# A nanobody against a cyanobacterial biotin ligase

How does a binder grip a surface where acids and bases lie among aromatic rings and aliphatic side chains? Nonpolar groups gain from being covered, while polar groups need partners to replace the water they lose. A largely helical site on the biotin–[biotin carboxyl-carrier protein] ligase from Cyanobacteriota poses this problem. All structures and outcomes here are computed rather than measured.

The target, possibly one domain of the enzyme: MPLDPFSSAGFGSSCLPSWLRWVESCSSTNTWAMQRDNLHHGEVVFTRQQTAGRGQHGRTWYAPPGVLTASFVLDRLHSSQLPGLSLTAGLAVIYAVQDLLPNLSSKLWLKWSNDVLIEERKLAGILCEAASRGSHTRVVVGIGLNRCADFTQAGLDPDLVNNAVSLYQVSESVPEELALLERLRHYLLQVSDVCQRDGIAALIPQLRDRDFLYSRPVTIELAGEQISGQAIGIDTCGRLLVQLQAEVKALVSGRVVWWGDKRVSSVAD

The starting nanobody: QVQLQESGGGLVQAGGSLRLSCAASGSSLFSREITWYRQAPGKQREWVATMPFVLITRYASSVEGRFTLSRDNAKNTVYLQMNSLKPEDTAVYYCNLILRGKEYWGQGTQVTVSS

The two are predicted to dock like this:
Amino acid sequence: MPLDPFSSAGFGSSCLPSWLRWVESCSSTNTWAMQRDNLHHGEVVFTRQQTAGRGQHGRTWYAPPGVLTASFVLDRLHSSQLPGLSLTAGLAVIYAVQDLLPNLSSKLWLKWSNDVLIEERKLAGILCEAASRGSHTRVVVGIGLNRCADFTQAGLDPDLVNNAVSLYQVSESVPEELALLERLRHYLLQVSDVCQRDGIAALIPQLRDRDFLYSRPVTIELAGEQISGQAIGIDTCGRLLVQLQAEVKALVSGRVVWWGDKRVSSVAD
Amino acid sequence: QVQLQESGGGLVQAGGSLRLSCAASGSSLFSREITWYRQAPGKQREWVATMPFVLITRYASSVEGRFTLSRDNAKNTVYLQMNSLKPEDTAVYYCNLILRGKEYWGQGTQVTVSS
């Protein structure tokens, strides 16, 4: 195993970029970033030891060794521009990984609402949080990216073993943590600028092109109920459109608990 | 049916230029992510450049400064302008489109750069 790129053997602490806040341990990088007034747009909070990571809907995010765990501060968005942000952050993840591992480009997908996949297995999860801070909104995009975690080890949750993947498992070269953080920051700032200027609608074609669920039967769990139908795309507000027998439901949130193989779409172009 | 057709390949001496075209039928390329790859005999497919619609075009380091992507929406075509060609650029060039959850490839166009 190569040495830790943030250690004194690889990089001294004085070599870290000005935009990076390295934290030895914290409960959650999102929580840490949300609690600090001295963080600015474009700064990144990174840790290798997150003890109480959070996922969507109150779920726990596990970050075993080898998961890149960071939160990105994006303070130039208005609250009206936050719907669909996790999807646009997912595009930023795809582009960051493409830059460093371009042969994965055709294998990277968005799974609504907040996952990035390699083929059918989860590479990254995204959690966007926001709060008012006087005259502006603190926006934090938390990303857990499976860099070199080994999900095949005994004792892990079977769902993780079967449904997660790391870059190490699919590539002979694994990007350094700092390189990933820099590329993620680069693209998150770009998508943030587009959303601020033109809204999420400007990125909807790109989101739809990377839409893993498009034309698949799906089951979505929402508020203790299950909704089953055919996923027919993402609307201009970032909602998942599910075709039921007689109607289309537009879902703001929910957990995708099952999907099937693609069919010839009834929503043909 | 979405189909991609590359053209513009051929034989050129080192230092020369070629312009490759990727023309689409069955769907518009407007606001779509288009990627070029190349594959030399006996080697793995290599990424060349990606043109995402609203984000900055990216190039492999081996071609940056020499290759330029552009698009002509009226002709539903993306171009790869290749200047200062080297023998190492010899390969079959493929365009790739990610559209509505599916990947499309053209059949490729051969570029041969003689020294």

Numbering is sequential along each chain, without an antibody scheme. Initially, the binder's CDR1 loop reaches target Gln98, Pro205, Gln206, Asp209 and Arg210. CDR2 lies against target Tyr95, Asp99, Gln190, Val194 and Leu203, while CDR3 meets Ser106, Trp109, Asp209, Tyr214 and Lys262. Each round mutates the working design, the best so far, and is compared with it.

## Round 1: Thr35Ala and Lys102Tyr

What is the binding outcome of Thr35Ala in CDR1 with Lys102Tyr in CDR3?

Prediction: No meaningful shift. Binder position 35 has no steady contact either way. Lys102 only grazes target Trp109 and Lys262, whereas tyrosine rests against Tyr214, Lys262, Val264 and Ser265 and hydrogen-bonds to the Arg263 backbone. The added contacts bring the pair no net benefit, so neither mutation is kept.

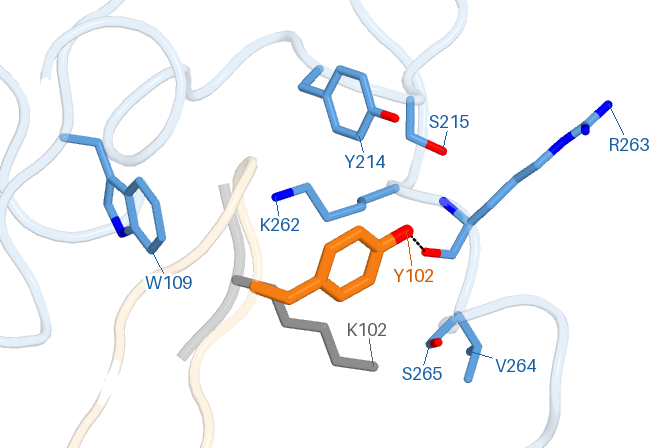
Lys102Tyr near target Tyr214, Lys262 and Arg263, with the old side chain gray, the new one orange and target residues blue. Each close-up shows one of several predicted models, with close polar atoms joined by dashes; the text counts only contacts that most of the models share.

## Round 2: Glu103Ser

Would Glu103Ser in CDR3 make a stronger or weaker binder?

Prediction: Stronger. Glutamate packs against and hydrogen-bonds to target Ser106; serine merely brushes Ser106 and Trp109. Perhaps one hydrogen bond does not repay the cost of partly burying a charge. Ser103 joins the working design.

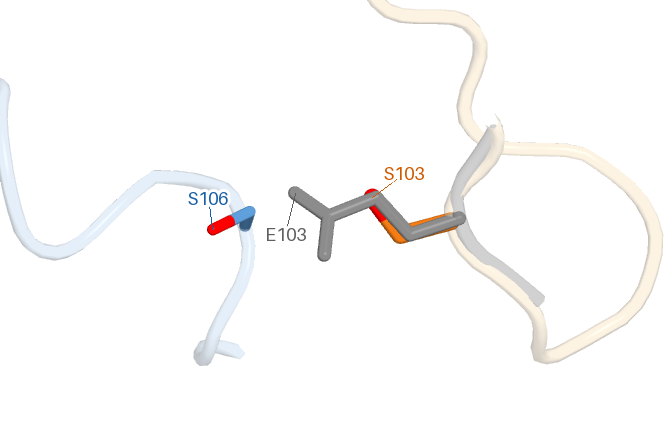
Glu103Ser beside target Ser106.

## Round 3: Leu99Gly

Is binding impaired by Leu99Gly in CDR3?

Prediction: No, it is preserved. Both residues make only glancing contact with target Asp209, suggesting that leucine contributes little directly. Binder Arg100 trades a backbone hydrogen bond to Asp209 for a hydrogen bond to target Tyr214. Leu99 stays.

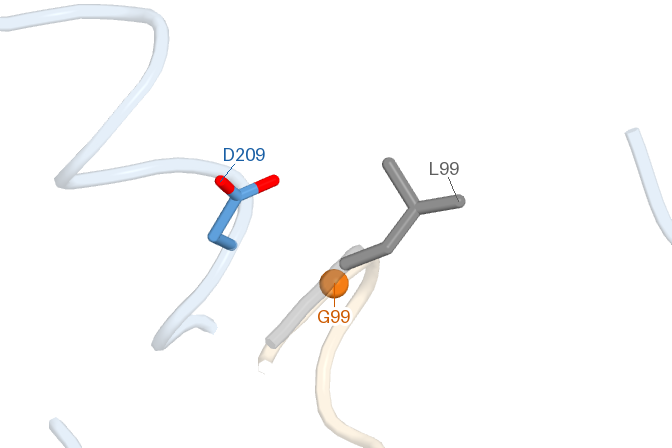
Leu99Gly beside target Asp209.

## Round 4: Gly101Ile

What does Gly101Ile in CDR3 do to binding?

Prediction: A large reduction. Glycine's backbone hydrogen-bonds to the backbone of target Asp209 and to Lys262. With isoleucine, the complex cannot be modelled reliably, so its contacts are uncertain. A branched side chain may obstruct that close approach. Gly101 remains.

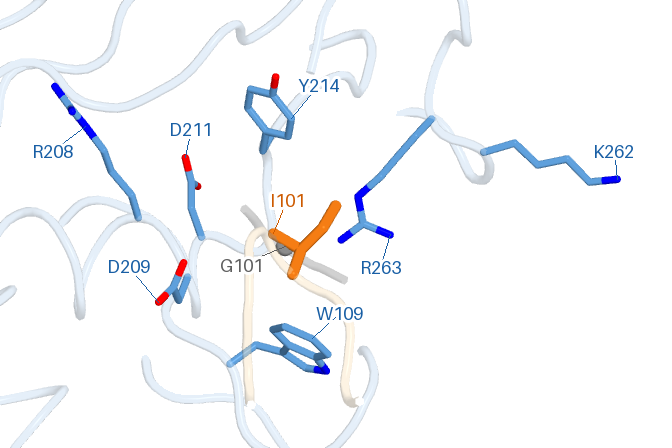
Gly101Ile with target Trp109, Asp209, Tyr214 and Lys262.

## Round 5: Leu55Phe

With Leu55Phe in CDR2, is the binder stronger or weaker?

Prediction: Stronger. Both side chains lie against target Tyr95 and Gln190, but the broad aromatic ring plausibly covers this helical surface better. Binder Arg58 also gains packing against target Asp99, and Arg100 a hydrogen bond between its backbone and that of target Asp209. Phe55 is carried forward.

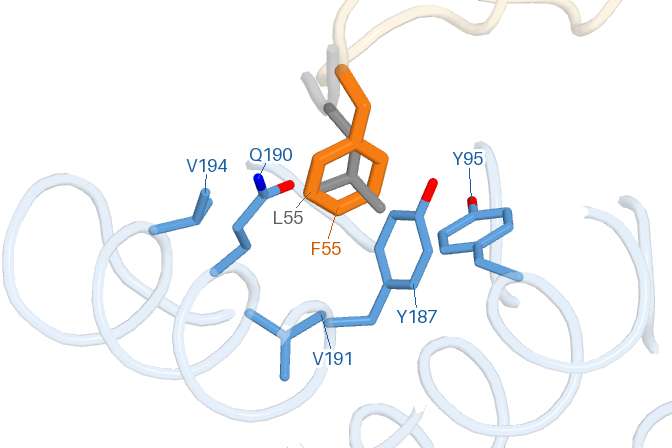
Leu55Phe among target Tyr95, Tyr187 and Gln190.

## Round 6: Thr35Ile and Ser103Tyr

Is binding impaired by Thr35Ile in CDR1 with Ser103Tyr in CDR3?

Prediction: Yes, severely. Binder position 35 skims target Ser105 before and after. Ser103 now rests on target Trp109, and tyrosine contacts both Trp109 and Ser106. Binder Arg100 loses its backbone-to-backbone bond with target Asp209. Extra bulk may displace CDR3, though neither mutation can be blamed alone. Both are dropped.

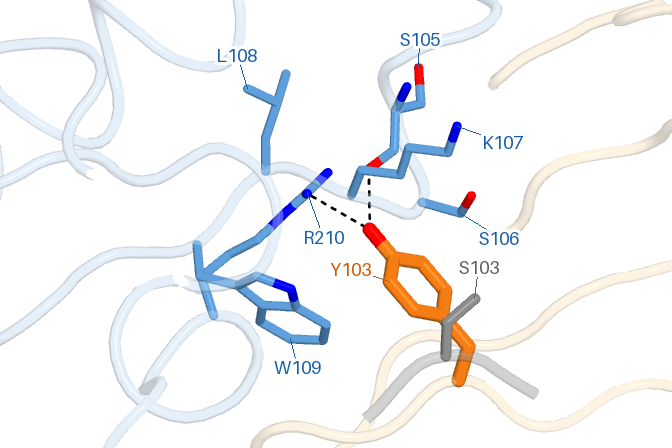
Ser103Tyr near target Ser106 and Trp109.

## Round 7: Glu33Asp

What is the binding outcome of Glu33Asp in CDR1?

Prediction: An improvement. Glutamate hydrogen-bonds to target Gln98 and forms a salt bridge with Arg210. Aspartate, one carbon shorter, instead packs against and hydrogen-bonds to Tyr95, while binder Gly101 picks up a backbone bond to target Lys262. A shorter, less flexible acid may fit well enough to outweigh the lost salt bridge. Asp33 is kept.

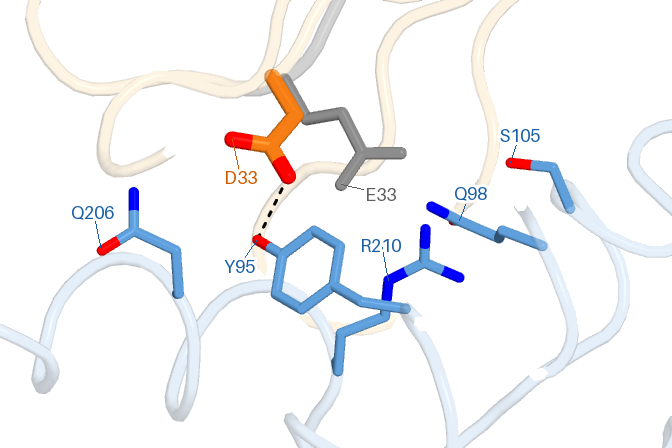
Glu33Asp with target Tyr95, Gln98 and Arg210.

## Round 8: Lys102Glu

Would you call the binder stronger or weaker after Lys102Glu in CDR3?

Prediction: Weaker. Lysine lies against target Lys262; glutamate retains that contact and adds a salt bridge, so the contacts do not explain the loss. An acid may be unwelcome near target Asp269. Lys102 stays.

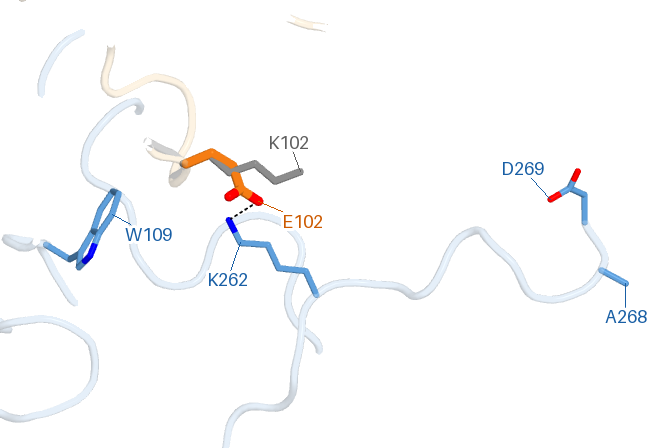
Lys102Glu near target Lys262 and Asp269.

## Round 9: Phe55Leu

Does Phe55Leu in CDR2 impair binding?

Prediction: Yes, greatly. In the working design, phenylalanine contacts target Tyr95, Tyr187 and Gln190. Leucine exchanges Tyr187 for Val191, and binder Ile98 loses contact with target Asp209. New hydrogen bonds from binder Tyr37 and Ile56 do not compensate. As in round 5, the ring appears to suit these tyrosines better, and Phe55 is retained.

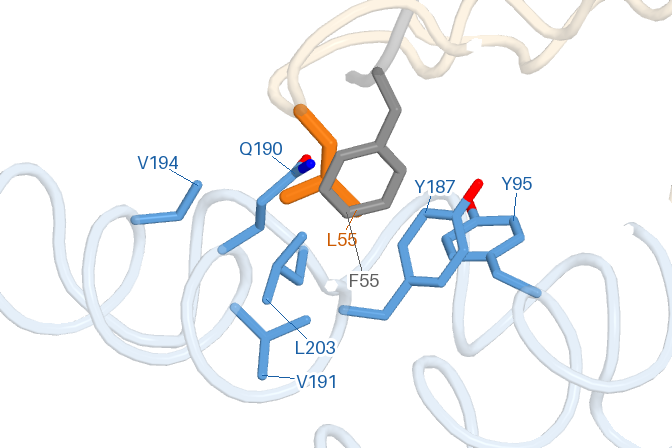
Phe55Leu among target Tyr95, Tyr187, Gln190 and Val191.

## Round 10: Val54Gly

How does binding respond to Val54Gly in CDR2?

Prediction: It falls sharply. Valine makes a hydrophobic contact with target Leu203, while glycine has no steady partner, although binder Phe53 settles against target Gln206. Removing the side chain probably uncovers a nonpolar patch and may loosen the loop. Val54 remains.

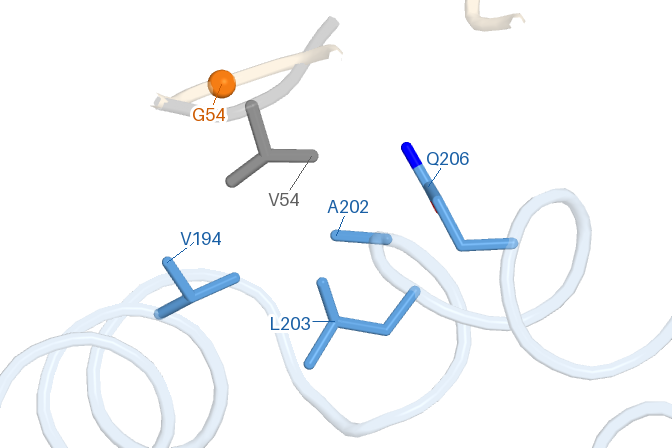
Val54Gly near target Val194, Leu203 and Gln206.

## Round 11: Gly101Asp

Does Gly101Asp in CDR3 give a stronger or weaker binder?

Prediction: Much weaker. Glycine's backbone bonds to target Asp209 and Lys262 vanish, leaving aspartate only brushing Trp109. Binder Ile98 and Arg100 also lose their hold on Asp209. Charge repulsion may contribute, but neutral isoleucine fares badly too, which points to a need for glycine's size or backbone freedom. Gly101 stays.

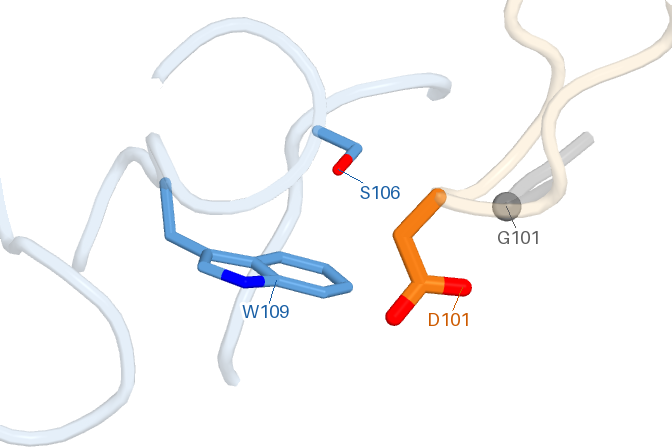
Gly101Asp near target Ser106 and Trp109, with the old binder overlaid on the new pose.

## Round 12: Arg32Tyr

Is binding impaired by Arg32Tyr in CDR1?

Prediction: Yes, heavily. Arginine both packs against target Asp209 and forms a salt bridge with it. Tyrosine keeps only the packing, suggesting that the charge pairing is what matters. Arg32 is retained.

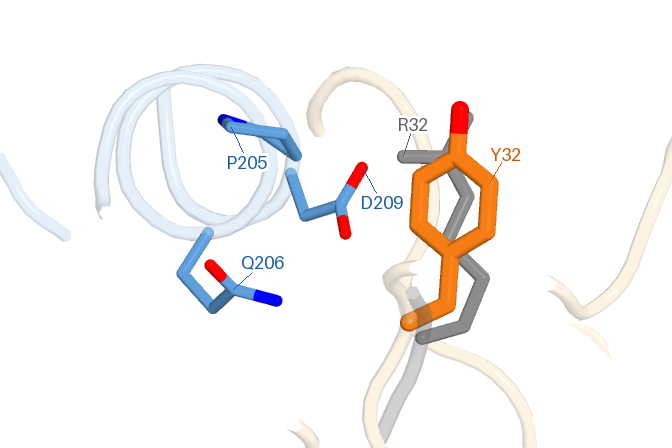
Arg32Tyr with target Pro205, Gln206 and Asp209.

## Round 13: Pro52Arg

What is the binding outcome of Pro52Arg in CDR2?

Prediction: An improvement. Proline simply rests on target Tyr95. Arginine keeps that contact, hydrogen-bonds to Gln98 and Tyr187, and forms a salt bridge with Asp99. Its long stem and branching charged tip seem well matched to a ring surrounded by polar acceptors. Arg52 enters the working design.

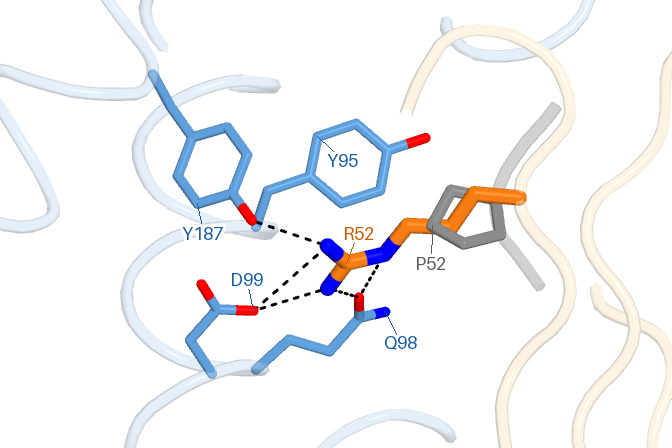
Pro52Arg with target Tyr95, Gln98, Asp99 and Tyr187.

## Round 14: Thr57Asp and Lys102Arg

Would Thr57Asp in CDR2 with Lys102Arg in CDR3 make a stronger or weaker binder?

Prediction: Stronger. Neither residue at binder position 57 has a steady target contact. Lys102 here only grazes target Trp109, Asp209, Val267 and Asp269, whereas arginine lies against Lys262. Binder Arg58 loses packing on target Asp99, and Arg100 its backbone-to-backbone bond with Asp209. These contacts offer no clear explanation, and neither mutation is tested alone. Both are carried forward.

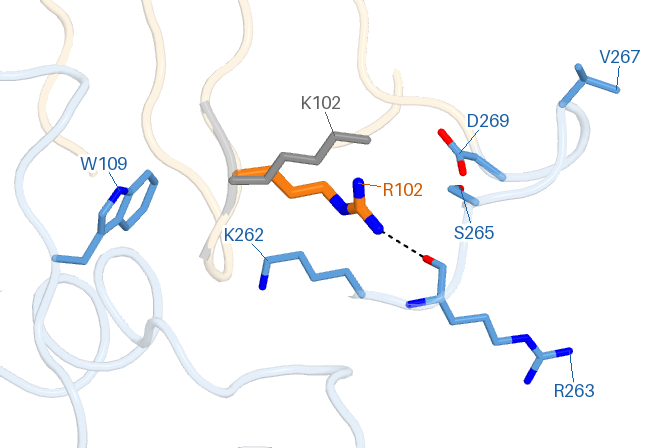
Lys102Arg near target Trp109, Lys262 and Asp269.

## Round 15: Arg100Thr

Does Arg100Thr in CDR3 impair binding?

Prediction: No, it is about the same. Both residues pack against target Tyr214 and hydrogen-bond through their backbone to Asp209, so arginine's charge and length appear dispensable. With no gain, Arg100 stays.

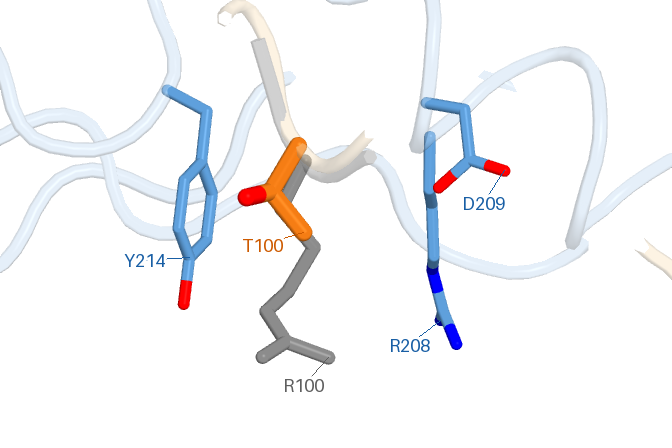
Arg100Thr with target Asp209 and Tyr214.

## What this target wants

The best design overall comes from round 14 and carries Glu33Asp, Pro52Arg, Leu55Phe, Thr57Asp, Lys102Arg and Glu103Ser. It is predicted to bind far better than the start, with a confidently modelled interface.

Its sequence: QVQLQESGGGLVQAGGSLRLSCAASGSSLFSRDITWYRQAPGKQREWVATMRFVFIDRYASSVEGRFTLSRDNAKNTVYLQMNSLKPEDTAVYYCNLILRGRSYWGQGTQVTVSS

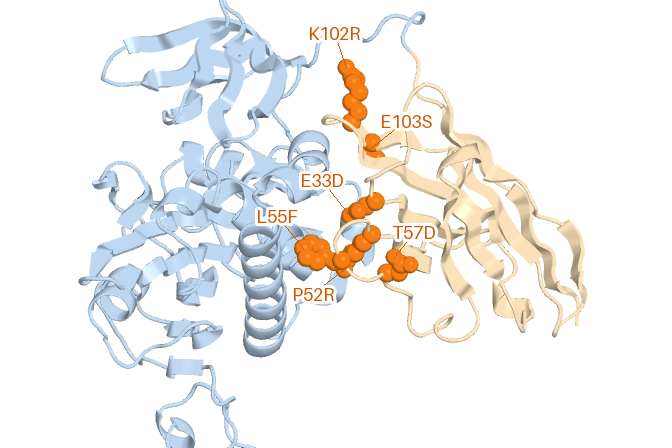
The final complex, with the target pale blue, the binder pale orange and side chains that differ from the start as orange spheres.

Around target Tyr95, the predictions favor a short acid at binder position 33, an aromatic ring at 55, and arginine at 52, reaching target Gln98, Asp99 and Tyr187. Beside these, they favor a hydrophobic side chain at binder position 54 to cover target Leu203.

Around target Asp209, they favor a positive charge at binder position 32 and glycine at 101 for backbone hydrogen bonding. Binder positions 99 and 100 appear more tolerant. Small, neutral serine is preferred at 103, while Asp57 and Arg102 are supported only as a pair.

The predictions argue against adding a side chain at 101, removing the one at 54, losing the charge at 32, placing glutamate at 102, or enlarging 35 and 103 together. They also caution against assuming that an extra contact, even a salt bridge, makes a better design.